Interviewer: The target is the transcriptional regulatory protein OmpR from Pseudomonadota: MITLGGSDYRTLQALVMHPHRPLSRDFLLDCAFGRHGAANDRAIDVCISRLRAHLDTRARPSPLIRTVRNEGYMLAADVVSVSV

The starting antibody Fv, numbered sequentially along each chain, is: VH: EVQLQESGPSLVKPSQTLSLTCSVTGDSRHIILISWIRKFPGNKLEYMGYIFLDKIFNYHPSLKSRISITRDTSKNQYYLQLNSVTTEDTATYYCASHAGSVWGAGTTVTVSS VL: DIVLTQSPATLSVTPGDSVSLSCRASQSVNDYLHWYQQKSHESPRLLIKYTSESLSGIPSRFSGSGSGTDFTLSINSVETEDFGMYFCQQLNLFVGTFGGGTKLEIK

Predicted starting complex, target first:
């Protein structure tokens, strides 16, 4: 069983709610840490790195979370067509 | 094409647990995200919650204490449990894929003594 | 708690008319606002996602506009198959919220 920390969980929730839609680092920071948090863009990059370690397995044909240059991060799975 | 179909009891007594199944069929793979939505008498819709990869769950705050959404990937099925039901839980229950692109036909559940 | 208020509650029109349905949010939902159609005895059908994004298989007479708190679904030249319920839904937060709906009916 994989356990996610609070900020990682909230980051994944934001991505899951808006698949195939790039979400900015600022938006993800707000979701994960809130408006008054001390976190910066690096904090969200670390959250994404940890999420990729949990989600990108040999069983999947492609990464679920993609970096979209100059836009942020995106859940790139078609939730209807992904085999588990 | 992916198809979703809800099944379960049409009548449940107050204080009992409502249990529904969403079965995924068609020419596709397993769905990894399923939402549950219900429609009350009077045409009001409520987003109840979702499950993603059996690791991420999100529930409507008013239901959080009594709702559970789970899945069985070997059977390609998703489940809704709603504990301690009252007559106000009478509704048509739907499962849907992400962003509402595919919906089941719905199953009507009446909570009555 | 984000409340979506749809107006009017009922809209009576003649086929061929063009109409606009309103959805107002109690706080900004950015562009994370979706529109559904539901006819009697049918499941909801997604018409417009993310305020204005069209979908394959949805007639071009349906369009969406707005931002923040004020959103509009437009139906250009209503057809007889368009009568039914219309709902807006926000997904800006992790739990979505639906509006109360607008009934589009024949005059």
């Amino acid at each position: 069983m994989i356990t996610l920390g609070g900020s990682d969980y909230r980051t994944l929730q934001a991505l899951v709610m808006h698949p195939h839609r790039p979400l900015s680092r600022d938006f993800l920071l707000d979701c994960a840490f809130g408006r008054h948090g001390a976190a910066n863009d690096r904090a969200i990059d670390v959250c994404i790195s940890r999420l990729r370690a949990h989600l990108d397995t040999r069983a999947r044909p492609s990464p679920l979370i993609r970096t979209v240059r100059n836009e942020g991060y995106m859940l790139a799975a078609d939730v209807v067509s992904v085999s588990v | 094409e992916v198809q979703l179909q809800e099944s379960g009891p049409s009548l449940v007594k107050p204080s009992q647990t409502l249990s529904l199944t969403c079965s995924v069929t068609g020419d596709s793979r397993h769905i990894i995200l399923i939402s549950w939505i219900r429609k009350f008498p009077g045409n009001k819709l409520e987003y109840m919650g979702y499950i993603f990869l059996d690791k991420i769950f999100n529930y409507h705050p008013s239901l959080k204490s009594r709702i559970s959404i789970t899945r069985d990937t070997s059977k390609n099925q998703y489940y809704l449990q709603l504990n301690s039901v009252t007559t106000e839980d009478t509704a048509t229950y739907y499962c849907a894929s992400h962003a509402g692109s595919v919906w089941g036909a719905g199953t009507t559940v009446t909570v009555s003594s | 708690d984000i409340v979506l208020t749809q107006s009017p509650a009922t809209l009576s029109v003649t086929p061929g008319d063009s109409v606009s349905l309103s959805c107002r949010a109690s706080q900004s939902v950015n562009d994370y606002l979706h529109w559904y159609q539901q006819k009697s005895h049918e499941s909801p059908r997604l018409l417009i996602k993310y305020t204005s994004e069209s979908l394959s298989g949805i007639p071009s007479r349906f369009s969406g506009s707005g931002s923040g708190t004020d959103f509009t679904l437009s139906i250009n030249s209503v057809e007889t198959e368009d009568f039914g319920m219309y709902f807006c839904q926000q997904l800006n937060l992790f739990v979505g919220t639906f509006g109360g709906g607008t009934k589009l009916e024949i005059k």

Designer: Every structure and effect here comes from comparing computed predictions, not from measurement.

Interviewer: Does light-chain Y32->F favour or disfavour binding?

Designer: It favours predicted binding and becomes the template. The starting design has no reliable pose, whereas light-chain F32, in CDR-L1, settles against target H18 and F27. Losing the hydroxyl may suit this aromatic patch.

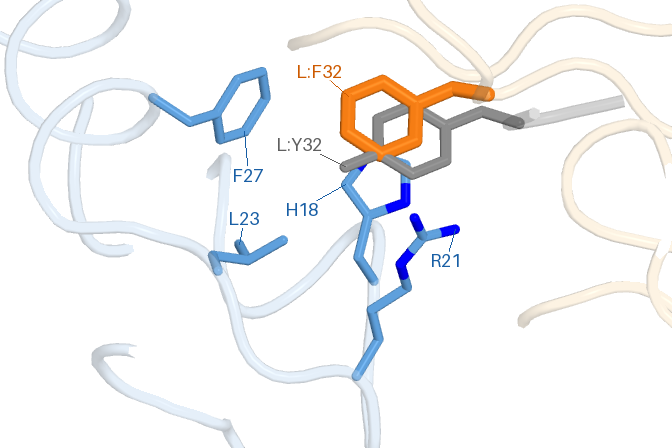
Light-chain Y32->F beside target H18, R21, L23 and F27, with the old side chain gray, the new one orange and target residues blue. Here and below, any dashes link polar atoms that lie close in one sampled model; a bond that most other predictions lack is treated as absent in the text.

Interviewer: Where does heavy-chain R29->S/F52->V/F57->Y land relative to the template?

Designer: On par in the prediction, so the template stays. S29 makes a backbone hydrogen bond with target S81, V52 keeps target V16, and Y57 hydrogen-bonds through its backbone to target Q13 as well as Y9. Light-chain F94 loses target R10, perhaps offsetting the gains.

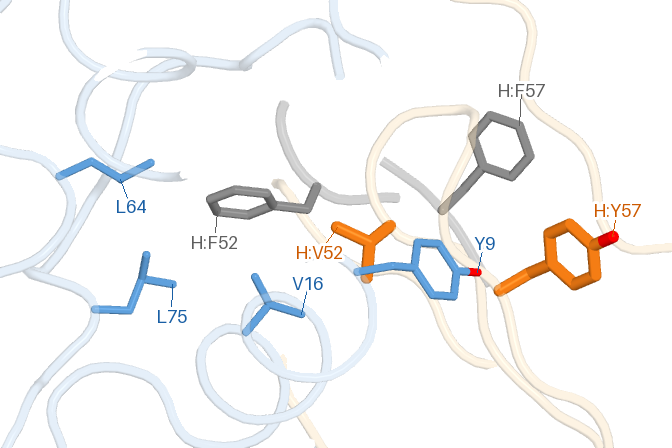
Heavy-chain F52->V/F57->Y near target Y9 and V16.

Interviewer: Is heavy-chain R29->S/Y50->F with light-chain Y50->N a better binder?

Designer: No, it is predicted to be poorer, with no dependable pose. In the template, heavy-chain Y50 rests on target M17, while light-chain Y50 hydrogen-bonds to target H18 and lies against H18 and R21. Either loss could matter.

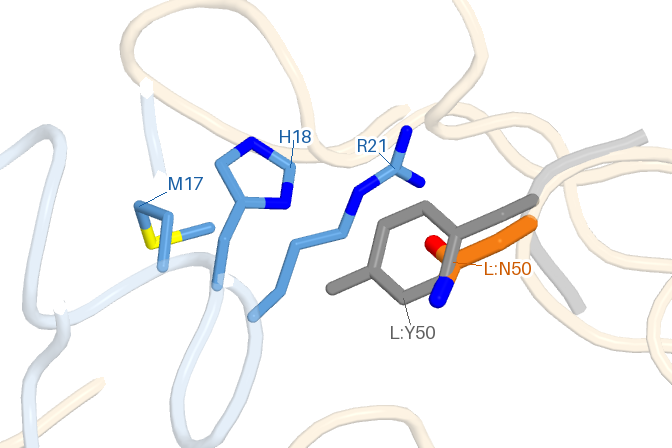
Light-chain Y50->N, overlaid on the template's pose, near target M17, H18 and R21.

Interviewer: Does heavy-chain R29->I help or hinder binding?

Designer: Neither, by prediction. In CDR-H1, arginine only grazes target V80, and isoleucine merely brushes V79, V80 and S81. The position seems too peripheral for a hydrophobic side chain to pay off.

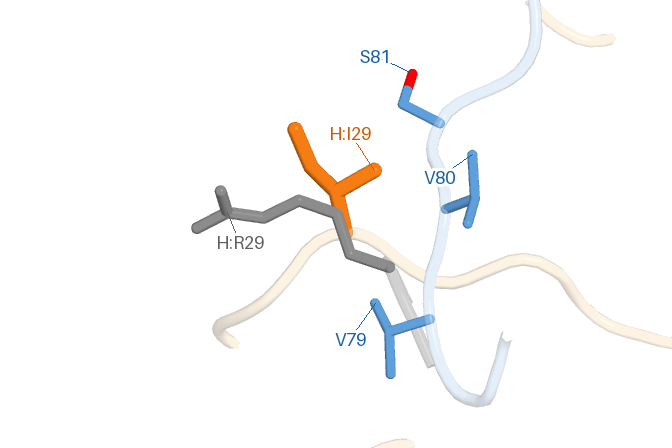
Heavy-chain R29->I, with the old binder overlaid on the new pose, near target V79, V80 and S81.

Interviewer: Where does heavy-chain R29->N/N58->S with light-chain L91->H/L93->I land?

Designer: Level with the template in the model, though the pose moves. Light-chain H91 keeps leucine's packing on target M17 and its hydrogen bond to H18, which uses the backbone and so may tolerate substitution. The other positions have little contact before or after.

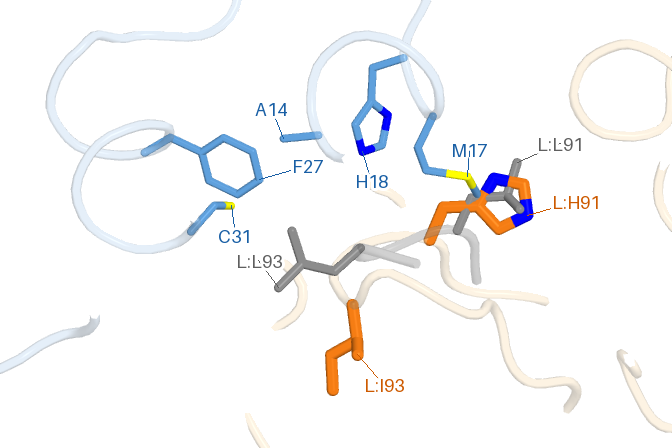
Light-chain L91->H/L93->I near target M17 and H18.

Interviewer: Does heavy-chain R29->S/H30->R/I56->L/H98->T make a better binder?

Designer: No, they are predicted to be on par. Heavy-chain position 30 loses target V80, and T98 keeps target P19 but gives up histidine's hydrogen bonds to the V16 and M17 backbone. L56 covers target Y9 and L12 as isoleucine does. Heavy-chain K55 gains target I2, possibly compensating.

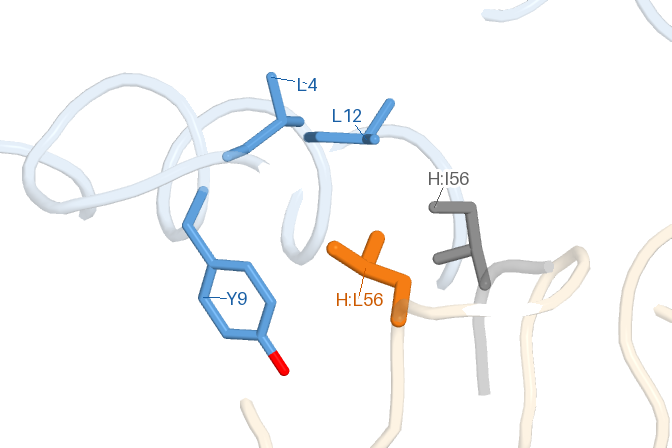
Heavy-chain I56->L near target L4, Y9 and L12.

Interviewer: What does light-chain N30->R do to binding?

Designer: It favours predicted binding, and this is the new template. Asparagine hardly reaches target F27, while arginine lies against that ring and forms a salt bridge with target D30. A long, positive side chain appears to suit an aromatic residue flanked by acids.

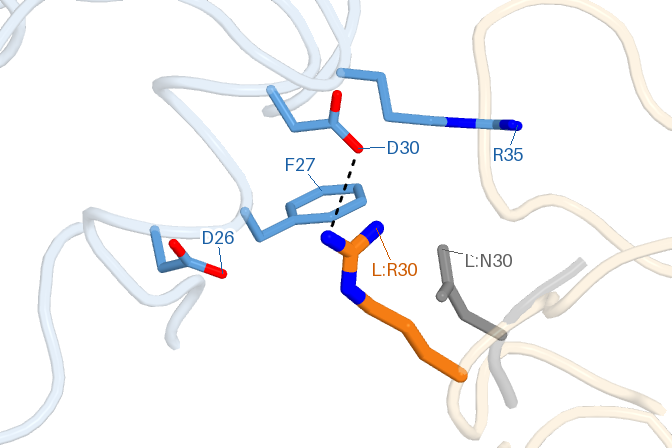
Light-chain N30->R near target D26, F27 and D30.

Interviewer: Where does heavy-chain I31->R with light-chain F32->Y/Y50->E land?

Designer: Far below the template, with no trustworthy predicted pose. It replaces heavy-chain I31, which sits on target V79, and both light-chain rings around target H18 and R21. Restoring the hydroxyl at light-chain 32 probably contributes, since the starting design also lacks a pose.

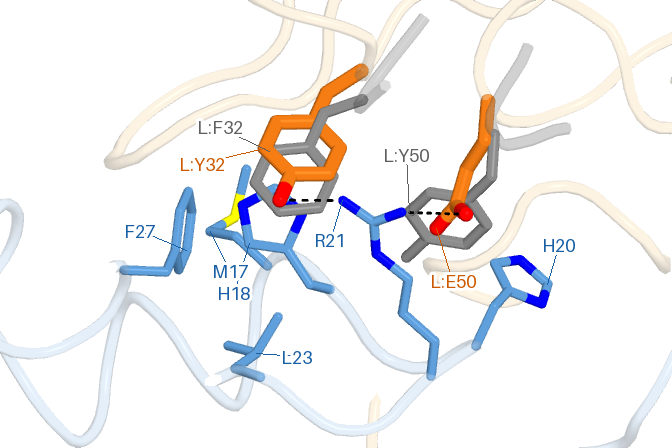
Light-chain F32->Y/Y50->E near target H18, R21, L23 and F27.

Interviewer: Is heavy-chain D54->F/I56->L with light-chain N92->Y a better binder?

Designer: Yes, it is predicted to be, and it becomes the template. In CDR-H2, heavy-chain D54 has no stable contact, whereas phenylalanine reaches target V84, and L56 adds target Q13 and V16. In CDR-L3, light-chain Y92 turns a glancing touch on target F27 into packing on F27 and R35, with a hydrogen bond to D30. Light-chain R30 also gains a salt bridge with target D26. Both new rings plausibly help, but neither is tested alone.

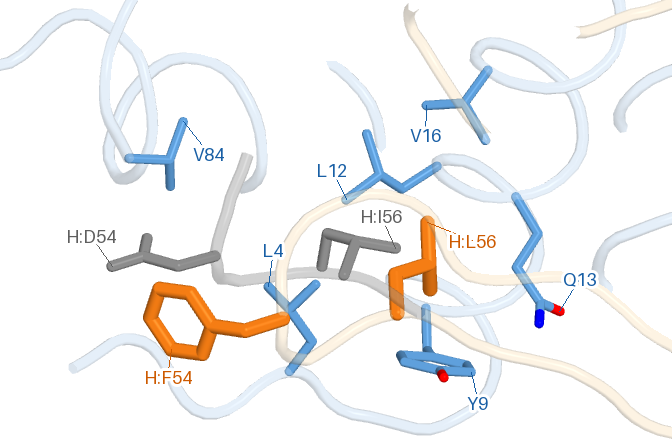
Heavy-chain D54->F/I56->L near target Y9, L12, Q13, V16 and V84.

Interviewer: How does heavy-chain F54->A with light-chain Y50->I/F94->Y affect binding?

Designer: It strongly disfavours predicted binding and displaces the pose. Heavy-chain A54 loses target V84, and light-chain I50 only skims target H18 and R21. Light-chain 94 trades packing on target R10, Q13, A14 and C31 for a backbone hydrogen bond to Q13. Lost aromatic packing is the likely cost.

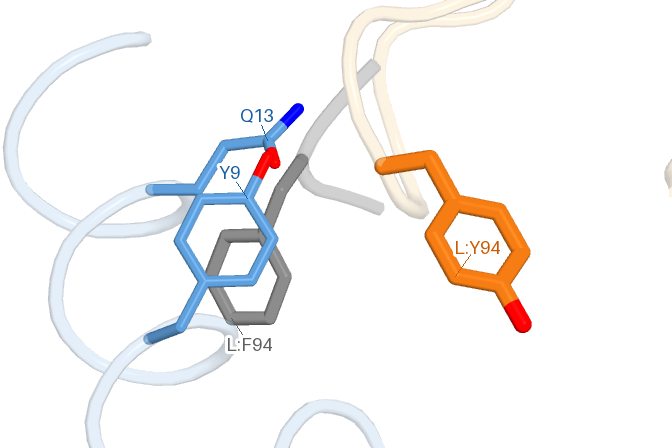
Light-chain F94->Y, with the old binder overlaid on the new pose, near target Y9 and Q13.

Interviewer: Where does heavy-chain F52->Y/F54->Q with light-chain F32->N land?

Designer: Below the template in the prediction. Heavy-chain Y52 keeps target V16 but loses V79, and Q54 finds no lasting partner. Light-chain N32 hydrogen-bonds to target H18 but gives up packing on H18 and L23, and the salt bridge to target D26 disappears. The polar replacements seem unable to repay the lost contacts.

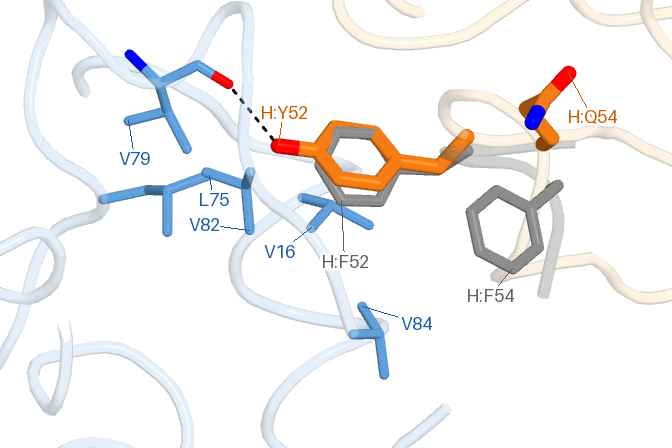
Heavy-chain F52->Y/F54->Q near target V16, V79 and V84.

Interviewer: Would heavy-chain R29->S/F52->D with light-chain T51->A/L93->S bind better?

Designer: Yes, by prediction, so it takes over as the template. The mutated residues explain little: heavy-chain D52 keeps target V16 but loses V79, S29 stays marginal, and neither light-chain position makes stable contact. Nearby, heavy-chain L33 gains target M17, L53 gains V16, and F54 gains I2. A smaller residue at 52 might let the loop settle, although the earlier variant with valine there only draws level.

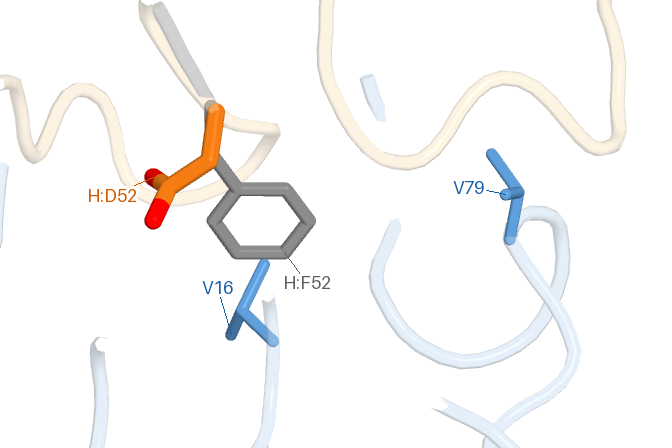
Heavy-chain F52->D near target V16 and V79.

Interviewer: Does heavy-chain F54->W with light-chain F32->L/Y50->L/Y92->F favour binding?

Designer: It heavily disfavours predicted binding, and no convincing pose remains. In the template, heavy-chain F54 nestles among target I2, L12, V16, L55 and V82, where tryptophan may be too bulky. The light chain also loses its rings beside target H18 and the hydroxyl that bonds to target D30, so the blame cannot be assigned.

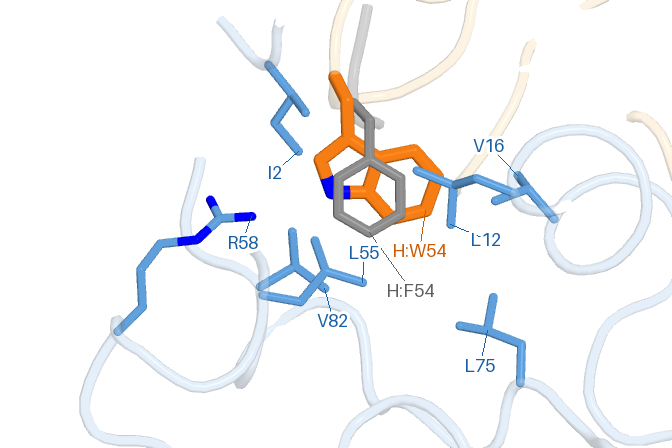
Heavy-chain F54->W, overlaid on the template's pose, near target I2, L12, V16, L55 and V82.

Interviewer: Where does heavy-chain S29->N/F54->Y with light-chain Y92->M land?

Designer: Far below the template in the model. Heavy-chain N29 stays peripheral, but Y54 touches only target L4 and L12, perhaps because the hydrophobic pocket resists a hydroxyl. Light-chain M92 keeps target F27 while losing R35 and the hydrogen bond to D30.

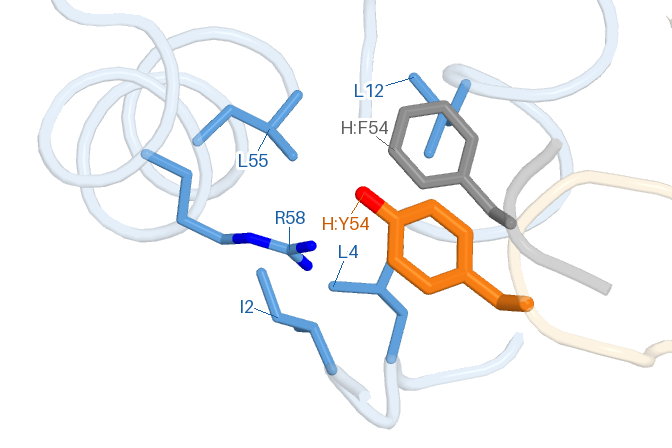
Heavy-chain F54->Y, with the old binder overlaid on the new pose, near target I2, L4, L12 and L55.

Interviewer: Is light-chain Y50->L alone a better binder?

Designer: No, it is predicted to be poorer. Leucine loses the hydrogen bond and packing with target H18 and scarcely meets R21. Light-chain R30 also lets go of target S24, and L91 of target M17. This CDR-L2 position seems to need tyrosine's ring, its hydroxyl or both.

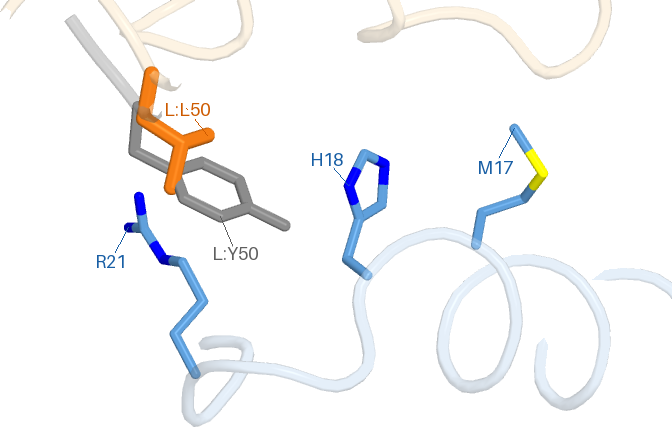
Light-chain Y50->L near target M17, H18 and R21.

Interviewer: What does heavy-chain I31->R with light-chain R30->S/Y92->H do to binding?

Designer: It sharply disfavours predicted binding, and the pose changes. Heavy-chain 31 goes from no stable contact to a salt bridge with target D78. However, light-chain S30 loses target S24, D26 and F27, and H92 retains only target F27. Releasing that acidic patch probably outweighs the new charge pair.

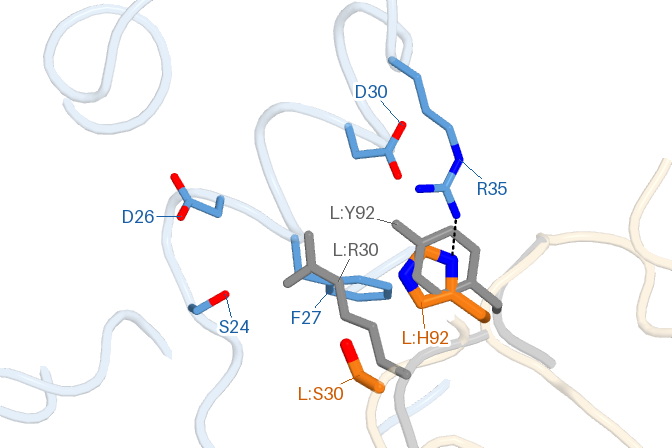
Light-chain R30->S/Y92->H near target S24, D26, F27, D30 and R35.

Interviewer: Which design is best overall?

Designer: The template carrying heavy-chain R29->S/F52->D/D54->F/I56->L and light-chain N30->R/Y32->F/T51->A/N92->Y/L93->S. It is predicted to bind far better than the start, with moderate confidence in its interface: VH: EVQLQESGPSLVKPSQTLSLTCSVTGDSSHIILISWIRKFPGNKLEYMGYIDLFKLFNYHPSLKSRISITRDTSKNQYYLQLNSVTTEDTATYYCASHAGSVWGAGTTVTVSS VL: DIVLTQSPATLSVTPGDSVSLSCRASQSVRDFLHWYQQKSHESPRLLIKYASESLSGIPSRFSGSGSGTDFTLSINSVETEDFGMYFCQQLYSFVGTFGGGTKLEIK

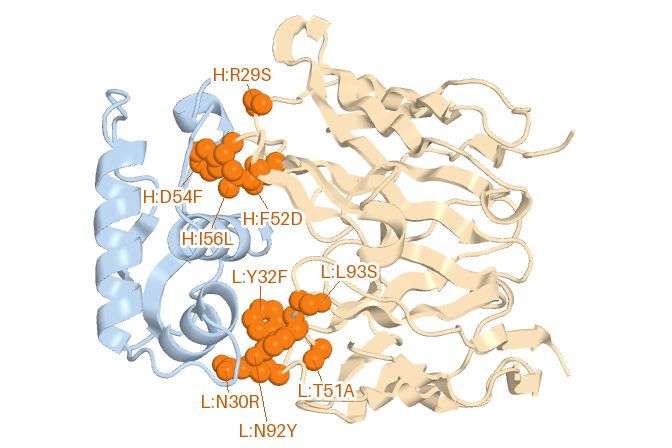
The final complex, with the target pale blue, the binder pale orange and side chains that differ from the start as orange spheres.

Interviewer: What does this target want from a binder?

Designer: The predictions favour light-chain F32 and Y50 around target H18, and a long, positive R30 beside target F27 and its neighbouring acids. Single mutations support each of these choices.

Evidence from combined mutations also favours light-chain Y92, pairing ring contact with a hydrogen bond to target D30, and light-chain F94 against the target helix bearing Q13. On the heavy chain, it favours F54 in the hydrophobic pocket around target L12 and V16, supported by L53 and L56.

Heavy-chain 29 and light-chain 93 appear tolerant. The predictions argue against restoring the hydroxyl at light-chain 32, replacing light-chain Y50 or shortening light-chain R30. Less directly, they discourage replacing light-chain Y92 or putting anything smaller, bulkier or more polar than phenylalanine at heavy-chain 54.